Designing a minibinder against a pyridoxamine 5'-phosphate oxidase family protein

The chemical problem at this site was to cover a mixed surface, where aliphatic and aromatic side chains lay among charged groups and exposed backbone. Burying nonpolar atoms is generally favorable, but polar atoms that lose their water need new partners. The target was a pyridoxamine 5'-phosphate oxidase family protein from Alphaproteobacteria, and the binder was a helical minibinder of 63 residues. All structures and outcomes here were computed predictions, untested by experiment.

Target sequence: MITETAARLISDWPLGFVATADADGRPNLSPKGMFAVIDAATLAFADIRSPGTLANLAVRPEVEINFIDILSRRGVRIGGRATIHERGTSGFDRLIGAFEGSWPALQPRIGALVSVAVTACRPLASPVYDDGTTTERSMREMYMERITALNAAALGEGTR

Starting binder sequence: GDIDDVLEEIREESDPDDDWFANAESKLMEALEEVDEDDPEAIAKIISALAYVMMQRWRRRNR

Here is the predicted structure of the unmutated complex.
Amino acid sequence: MITETAARLISDWPLGFVATADADGRPNLSPKGMFAVIDAATLAFADIRSPGTLANLAVRPEVEINFIDILSRRGVRIGGRATIHERGTSGFDRLIGAFEGSWPALQPRIGALVSVAVTACRPLASPVYDDGTTTERSMREMYMERITALNAAALGEGTR
Amino acid sequence: GDIDDVLEEIREESDPDDDWFANAESKLMEALEEVDEDDPEAIAKIISALAYVMMQRWRRRNR
């Protein structure tokens, strides 16, 4: 069951890493950005162009998804069973409303919605907090600085 | 392409508001859905920019 804490983390940090496997058990890992918590038992994500993910889920519905708060480095792992809802089906029509107000330019491009019947919702343990002295505030301050610096370098030196 | 264009917009915007960041996030999510999974440099650029945009949106919600 998705906790309130997990739902907030997913809402704030909607970049999810979706793990699936083919019929032979070979893993696939796909980063995705369009998620919605439908209720405590159901997570949905949108698909535009992930043929490997959808092909795997069509034959093996088991899915694992990691979400990370990139500042505190806390996270959640969602495990469950997926159902694919293609555009033009009633399942798609019932779910697409949960994505309204988010990513409005992408909505016409969504070809399928995947609903995950959640069977596990577990915090991702971070060893950084095991010492008992590291705080979420200190982690957030450090990672805000690092993300800002990383993007300043990536965005070019000429912007100073 | 489209990835480089979004990164250029982020670099050039001097006073973005939350609507601007929401639009930037949407473009980066689209780029992430379209990126060649065998192009790790492109994936890394998109995720780095998403981290920045998501951080900025988090800050605005948690002032």
């Amino acid at each position: 069951m998705i906790t309130e804490t997990a739902a907030r983390l997913i809402s704030d940090w909607p970049l999810g890493f979706v793990a699936t496997a083919d019929a032979d058990g070979r893993p696939n890992l796909s980063p995705k950005g369009m998620f919605a918590v439908i209720d405590a038992a159901t997570l949905a994500f949108a698909d535009i162009r992930s043929p490997g993910t959808l092909a795997n889920l069509a034959v093996r519905p088991e899915v694992e998804i990691n979400f990370i708060d990139i500042l505190s480095r806390r996270g959640v792992r969602i495990g469950g069973r997926a159902t694919i809802h293609e555009r033009g089906t009633s399942g798609f029509d019932r779910l697409i409303g949960a994505f309204e107000g988010s990513w409005p330019a992408l909505q016409p491009r969504i070809g399928a919605l995947v609903s995950v019947a959640v069977t596990a919702c577990r915090p991702l343990a971070s060893p950084v907090y095991d010492d008992g002295t590291t705080t979420e505030r200190s982690m957030r301050e450090m990672y805000m600085e690092r993300i800002t610096a990383l993007n300043a370098a990536a965005l070019g030196e000429g912007t100073r | 392409g489209d990835i480089d264009d979004v990164l250029e917009e982020i670099r050039e915007e001097s006073d973005p508001d939350d609507d601007w960041f929401a639009n930037a996030e949407s473009k980066l999510m689209e780029a992430l859905e379209e990126v060649d999974e065998d192009d790790p440099e492109a994936i890394a650029k998109i995720i780095s920019a998403l981290a920045y945009v998501m951080m900025q949106r988090w800050r605005r919600r948690n002032r």

Each candidate was made from the best design so far, called the current lead, and compared with it. Edits always refer to the binder.

The first candidate changed methionine 55 to threonine, in the third helix, and ranked worse. Methionine had rested against the target's Leu71, Met144 and Ile147, whereas the edited binder could not be placed reliably. A short, polar, branched side chain probably could not fill that nonpolar space.

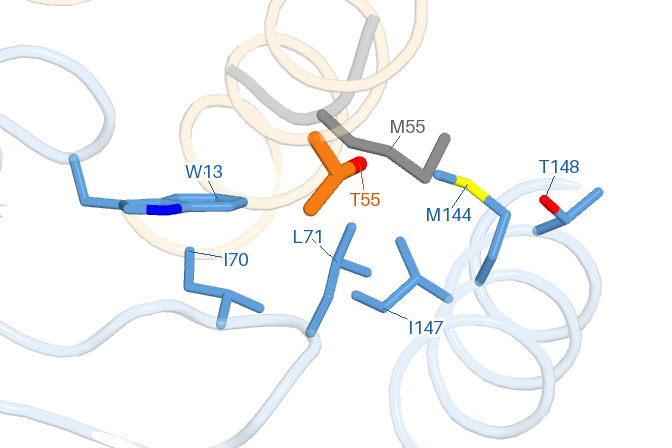
Methionine 55 to threonine near target Leu71, Met144 and Ile147, with the old side chain gray, the new one orange and target residues blue. Only one of the repeated predictions is pictured each time, with dashes for its possible hydrogen bonds; a bond that most other predictions lack is treated as absent in the text.

Changing tryptophan 58 to histidine, one turn along, made predicted binding far weaker. The indole had spanned target Asp12, Trp13, Leu71, Arg140 and Met144. With histidine, no dependable arrangement of the complex emerged, suggesting that a smaller, more polar ring could not replace that broad surface.

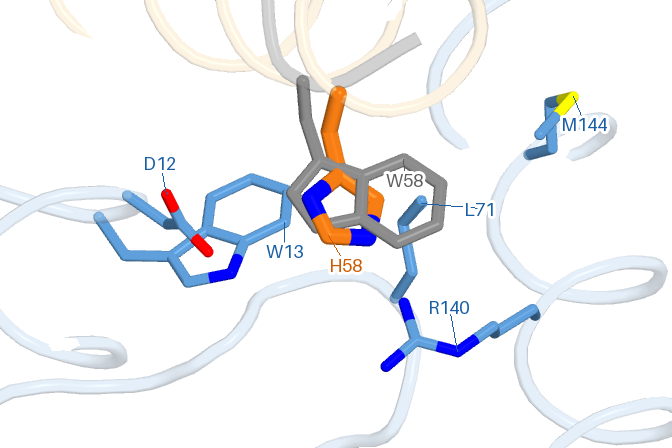
Tryptophan 58 to histidine, with target Asp12, Trp13, Leu71, Arg140 and Met144.

The edit of serine 48 to asparagine, also in the third helix, ranked better. Serine had hydrogen bonded to target Asn151. Asparagine kept the bond made through the binder's backbone, gave up the other, and reached target Leu150. The added packing may have outweighed the lost bond, and this candidate became the current lead.

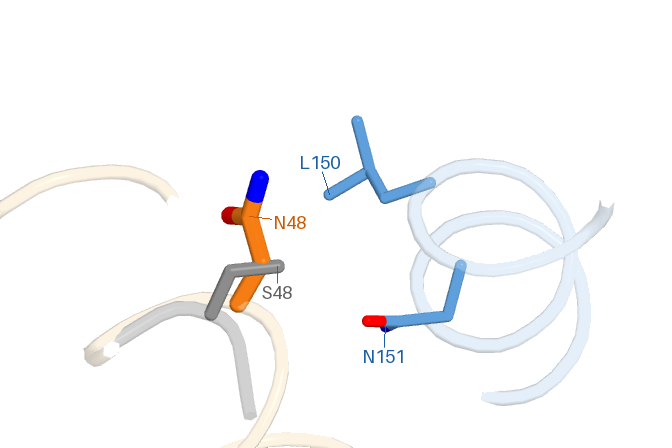
Serine 48 to asparagine, with target Leu150 and Asn151.

The next candidate combined leucine 7 to valine, glutamate 30 to methionine, glutamate 33 to aspartate and asparagine 48 to threonine, and was predicted to bind more weakly. In the first helix, valine only grazed target Leu155, where leucine had met both Ala154 and Leu155. In the second, methionine kept the packing against target Leu106 and Arg109 but could not form glutamate's salt bridge to Arg109. Aspartate retained the salt bridge to target Lys32 and added hydrogen bonds to Arg49 and Ser50, though near the like charge of Asp47. Threonine preserved asparagine's contacts. No edit could be blamed individually.

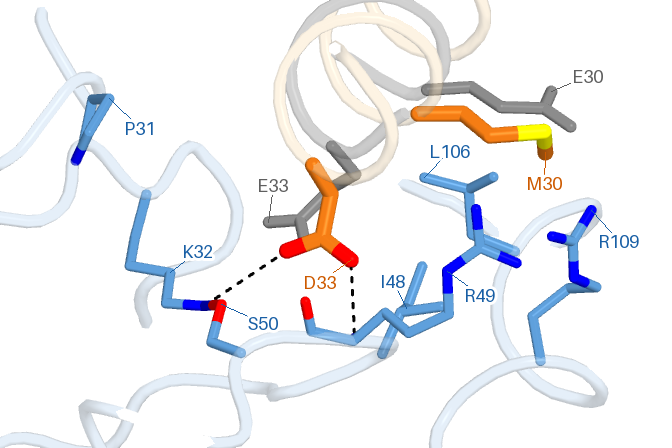
Glutamate 33 to aspartate and glutamate 30 to methionine, with target Lys32, Arg49, Ser50, Leu106 and Arg109.

Changing arginine 11 to methionine, in the first helix, was predicted to stabilize the complex. Arginine had lain against target Leu155, and methionine extended that contact to Asn151 and Ala152. An uncharged, flexible chain plausibly suited this helical surface better. Elsewhere, binder Ala49 gained a backbone hydrogen bond to target Asn151 and binder Arg57 bonded to the backbone of target Asp12, while the binder's Asn48 lost its Leu150 contact and its Arg61 lost a salt bridge to Asp12. The edit was carried forward.

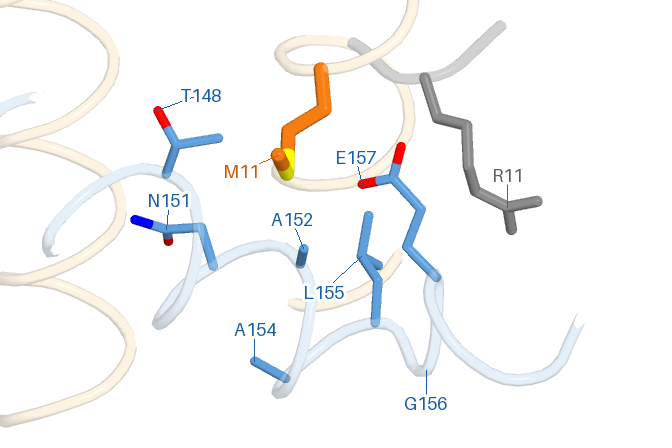
Arginine 11 to methionine, with target Asn151, Ala152 and Leu155.

The neighboring edit of leucine 7 to methionine was predicted to diminish binding. Leucine had touched target Asn151 and Leu155, but methionine retained only Leu155. Both are nonpolar, so leucine's branched shape may have been what mattered.

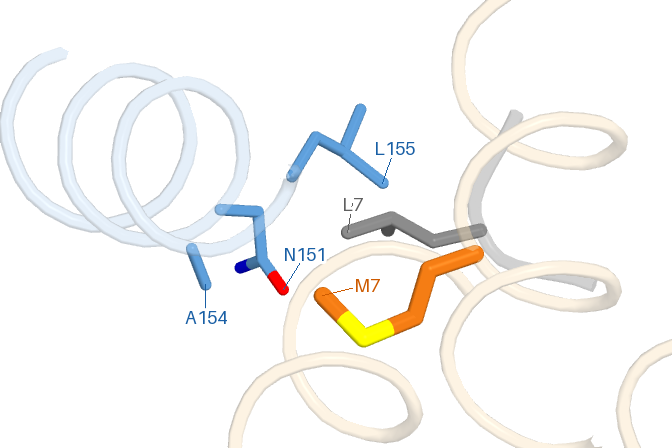
Leucine 7 to methionine, with target Asn151, Ala154 and Leu155.

With isoleucine 43 to glutamine, in the third helix, the ranking was essentially unchanged. Isoleucine had made no persistent target contact, and glutamine merely brushed target Pro31. The position seemed too peripheral for its polarity to matter, and the current lead stayed.

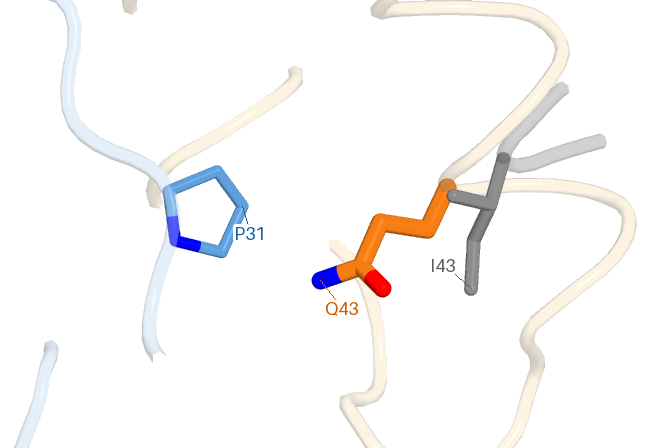
Isoleucine 43 to glutamine, with target Pro31.

Changing methionine 54 to leucine, in the same helix, left predicted binding about the same. Methionine had covered target Trp13, Pro14 and Leu15. Leucine lost Leu15, while binder Arg57 gained a hydrogen bond to the backbone of target Ser11 and binder Arg61 regained its salt bridge. This loop apparently accepted either nonpolar side chain, but the edit was not kept.

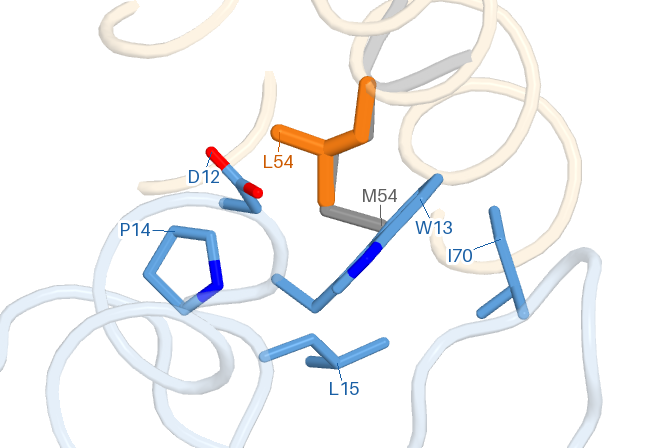
Methionine 54 to leucine, with target Trp13, Pro14 and Leu15.

The candidate with glutamate 33 to tyrosine ranked level with the current lead. Glutamate had formed a salt bridge to target Lys32, touched Ile48 and hydrogen bonded to the backbone of Arg49. Tyrosine only skimmed the stretch from Pro31 to Met34, along with Arg49 and Leu106. New bonds from binder Ser26 to the backbone of target Ala105 and from binder Arg61 to target Asp12 may have compensated. Glutamate was retained.

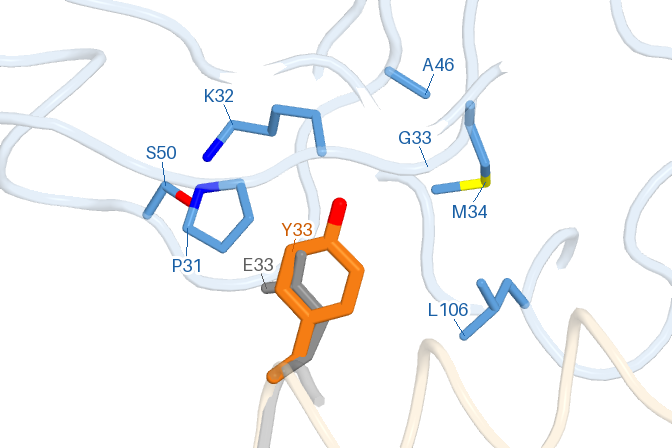
Glutamate 33 to tyrosine, with target Pro31, Lys32, Gly33, Met34 and Leu106.

For arginine 57 to lysine, in the third helix, predicted binding was much weaker. Arginine had hydrogen bonded to the backbone of target Asp12, while lysine found no lasting partner. New contacts from binder Ile47 to target Phe17 and binder Arg61 to target Asp12 did not make up for it. Since the charge was conserved, the reach and geometry of the guanidinium group were probably important.

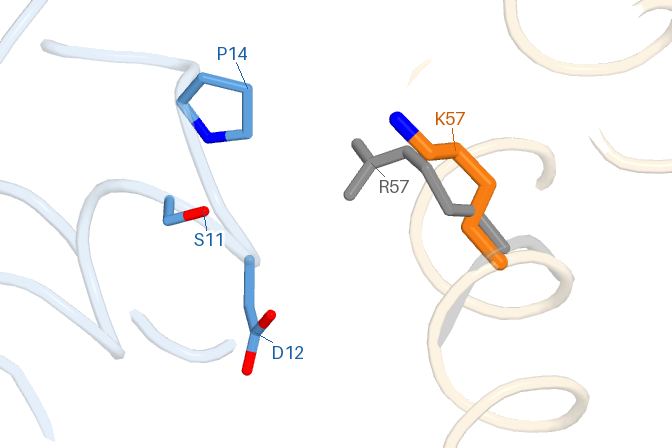
Arginine 57 to lysine, with target Ser11, Asp12 and Pro14.

Changing leucine 7 to phenylalanine ranked far worse. The ring kept target Leu155 but lost Asn151. Although binder Tyr52 picked up Asn151, the binder's Met11, Met54 and Trp58 lost contact with target Ala152, Leu15 and Asp12, respectively. Such scattered losses suggested that the bulky ring had shifted the binder's seating.

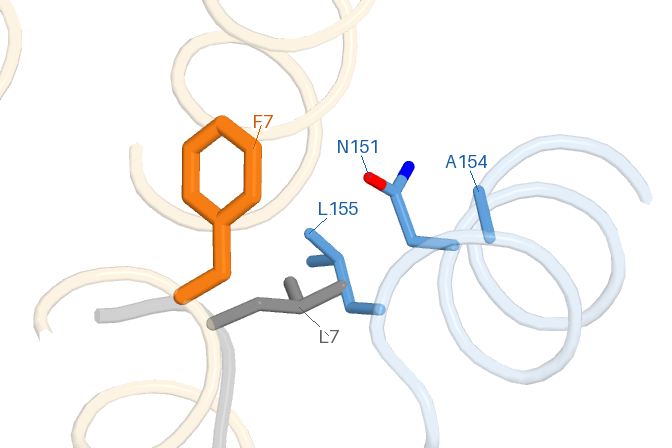
Leucine 7 to phenylalanine, with target Asn151, Ala154 and Leu155.

Together, leucine 7 to isoleucine, glutamate 34 to alanine, alanine 49 to serine and methionine 55 to asparagine were predicted to destabilize the complex greatly. The original residues had supplied packing against target Asn151 and Leu155, a salt bridge to Arg109, a backbone hydrogen bond to Asn151, and the nonpolar contact with Leu71, Met144 and Ile147. The new binding geometry was too uncertain to interpret. A polar residue at binder position 55 echoed the threonine result, but its share of the loss was unknown.

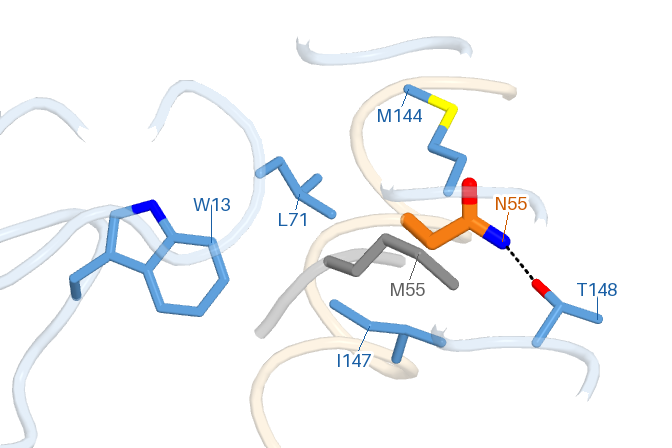
Methionine 55 to asparagine, with target Leu71, Met144 and Ile147.

Another candidate joined leucine 7 to alanine, glutamate 8 to isoleucine, glutamate 34 to glutamine and alanine 49 to tyrosine, and was predicted to bind far more weakly. Alanine kept target Leu155 but lost Asn151, and isoleucine made lighter contact with Leu155 than glutamate had. Neutral glutamine gave up the salt bridge to target Arg109. Tyrosine kept the backbone hydrogen bond and spread over target Asn151, Ala154 and Leu155. Added contact at one position thus did not ensure a better design, though the individual effects could not be separated.

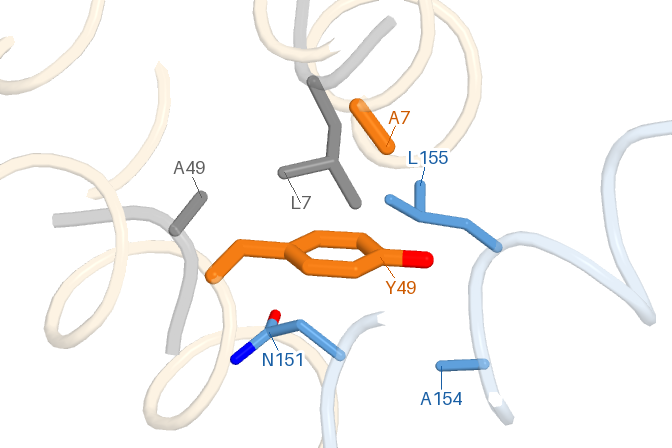
Alanine 49 to tyrosine and leucine 7 to alanine, with target Asn151, Ala154 and Leu155.

The combination of glycine 1 to serine, glutamate 8 to arginine, methionine 29 to valine and arginine 59 to glutamine was predicted to boost binding. Position 1 remained without a stable target contact, and positions 8 and 59 still met target Leu155 and Met144, respectively. In the second helix, methionine had touched only target Gly33, whereas valine also met Met34 and Leu106. Binder Asn48 recovered target Leu150, while binder Ala51 loosened its contact with target Ile147. A snugger fit of valine was one possible explanation, but it was never tested alone. All four edits entered the current lead.

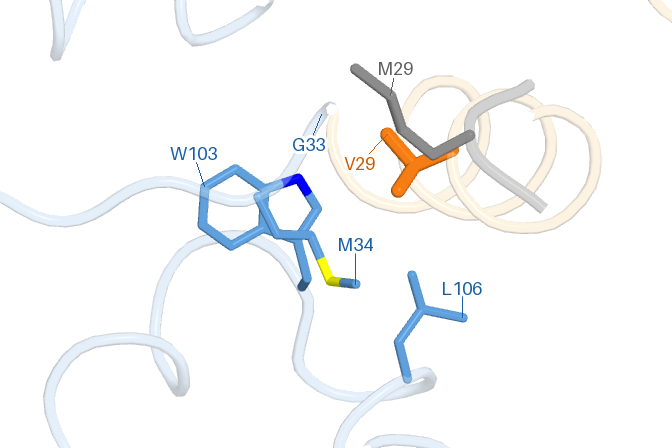
Methionine 29 to valine, with target Gly33, Met34, Trp103 and Leu106.

Changing serine 26 to arginine, in the second helix, made predicted binding weaker. Serine had sat against target Leu106, while arginine only glanced off Ala105, and binder Val29 lost Leu106 too. Despite new packing elsewhere against target Met34 and Leu15, the long, charged side chain seemed to disturb the fit around Leu106.

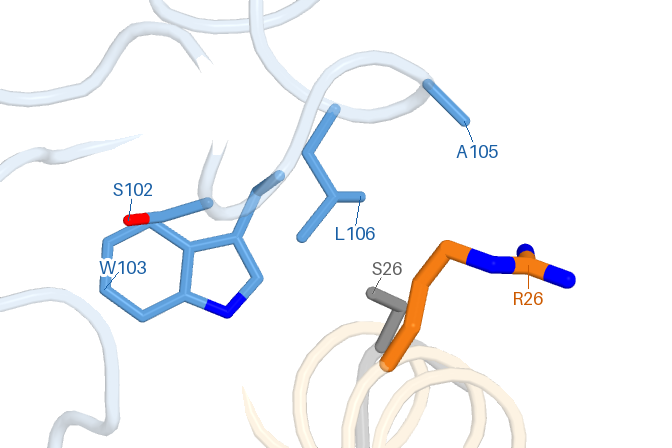
Serine 26 to arginine, with target Ala105 and Leu106.

The edit of arginine 61 to lysine, near the end of the third helix, made no appreciable difference to the ranking and was not kept. Arginine had no steady contact in the current lead, whereas lysine formed a salt bridge to target Asp12. Binder Ala51 regained target Ile147 as binder Asn48 lost target Leu150. A salt bridge at the edge of an interface competes with water, which may explain the lack of benefit.

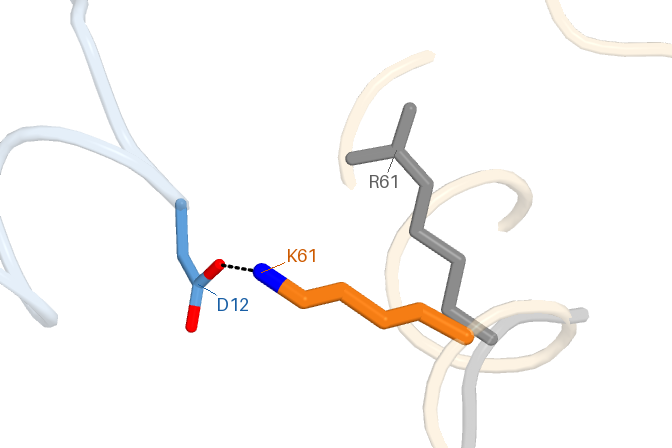
Arginine 61 to lysine, with target Asp12.

With alanine 51 to leucine, in the third helix, the complex was predicted to be about as stable as before. Alanine had lightly touched target Ile70 and Ile147. Leucine settled against Leu15 and Ile70, and binder Met54 gained target Pro14. The contacts did not explain why this extra packing brought no gain, and alanine stayed.

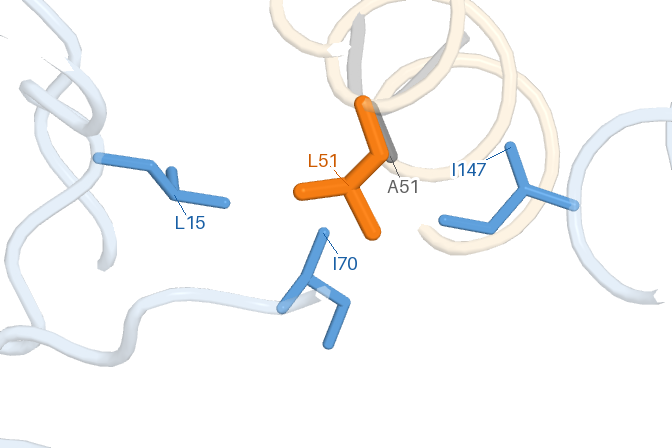
Alanine 51 to leucine, with target Leu15, Ile70 and Ile147.

The best design overall carried glycine 1 to serine, glutamate 8 to arginine, arginine 11 to methionine, methionine 29 to valine, serine 48 to asparagine and arginine 59 to glutamine. It ranked far better than the start, with a confidently predicted interface.

Final binder sequence: SDIDDVLREIMEESDPDDDWFANAESKLVEALEEVDEDDPEAIAKIINALAYVMMQRWQRRNR

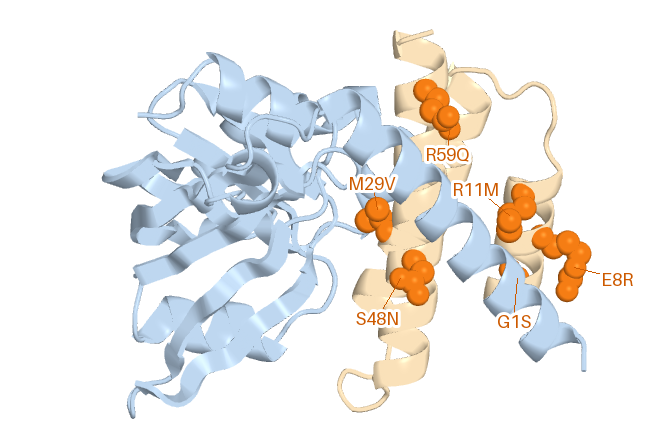
The whole final complex, with the target pale blue, the binder pale orange and side chains that differ from the start as orange spheres.

The predictions favored an interface anchored by the binder's third helix. They preferred the large ring of Trp58 among target Trp13, Leu71 and Met144, the long nonpolar Met55 against target Leu71, Met144 and Ile147, and Arg57 bonding to the backbone of target Asp12. Along the target helix running through Leu150 to Leu155, they favored binder Leu7, an uncharged Met11, and asparagine over serine at position 48. In the second helix, the best design placed small Ser26 and Val29 against target Leu106 and paired Glu30 and Glu34 with target Arg109, although only Ser26 among these was tested alone.

Binder positions 33, 43, 51, 54 and 61 each tolerated a substitution without gain. The predictions argued against smaller, more polar residues at 55 and 58, lysine at 57, methionine or phenylalanine at 7, and arginine at 26. Overall, they favored side chains shaped to the target's nonpolar patches and a well-placed hydrogen bond to its backbone over simply adding bulk or salt bridges.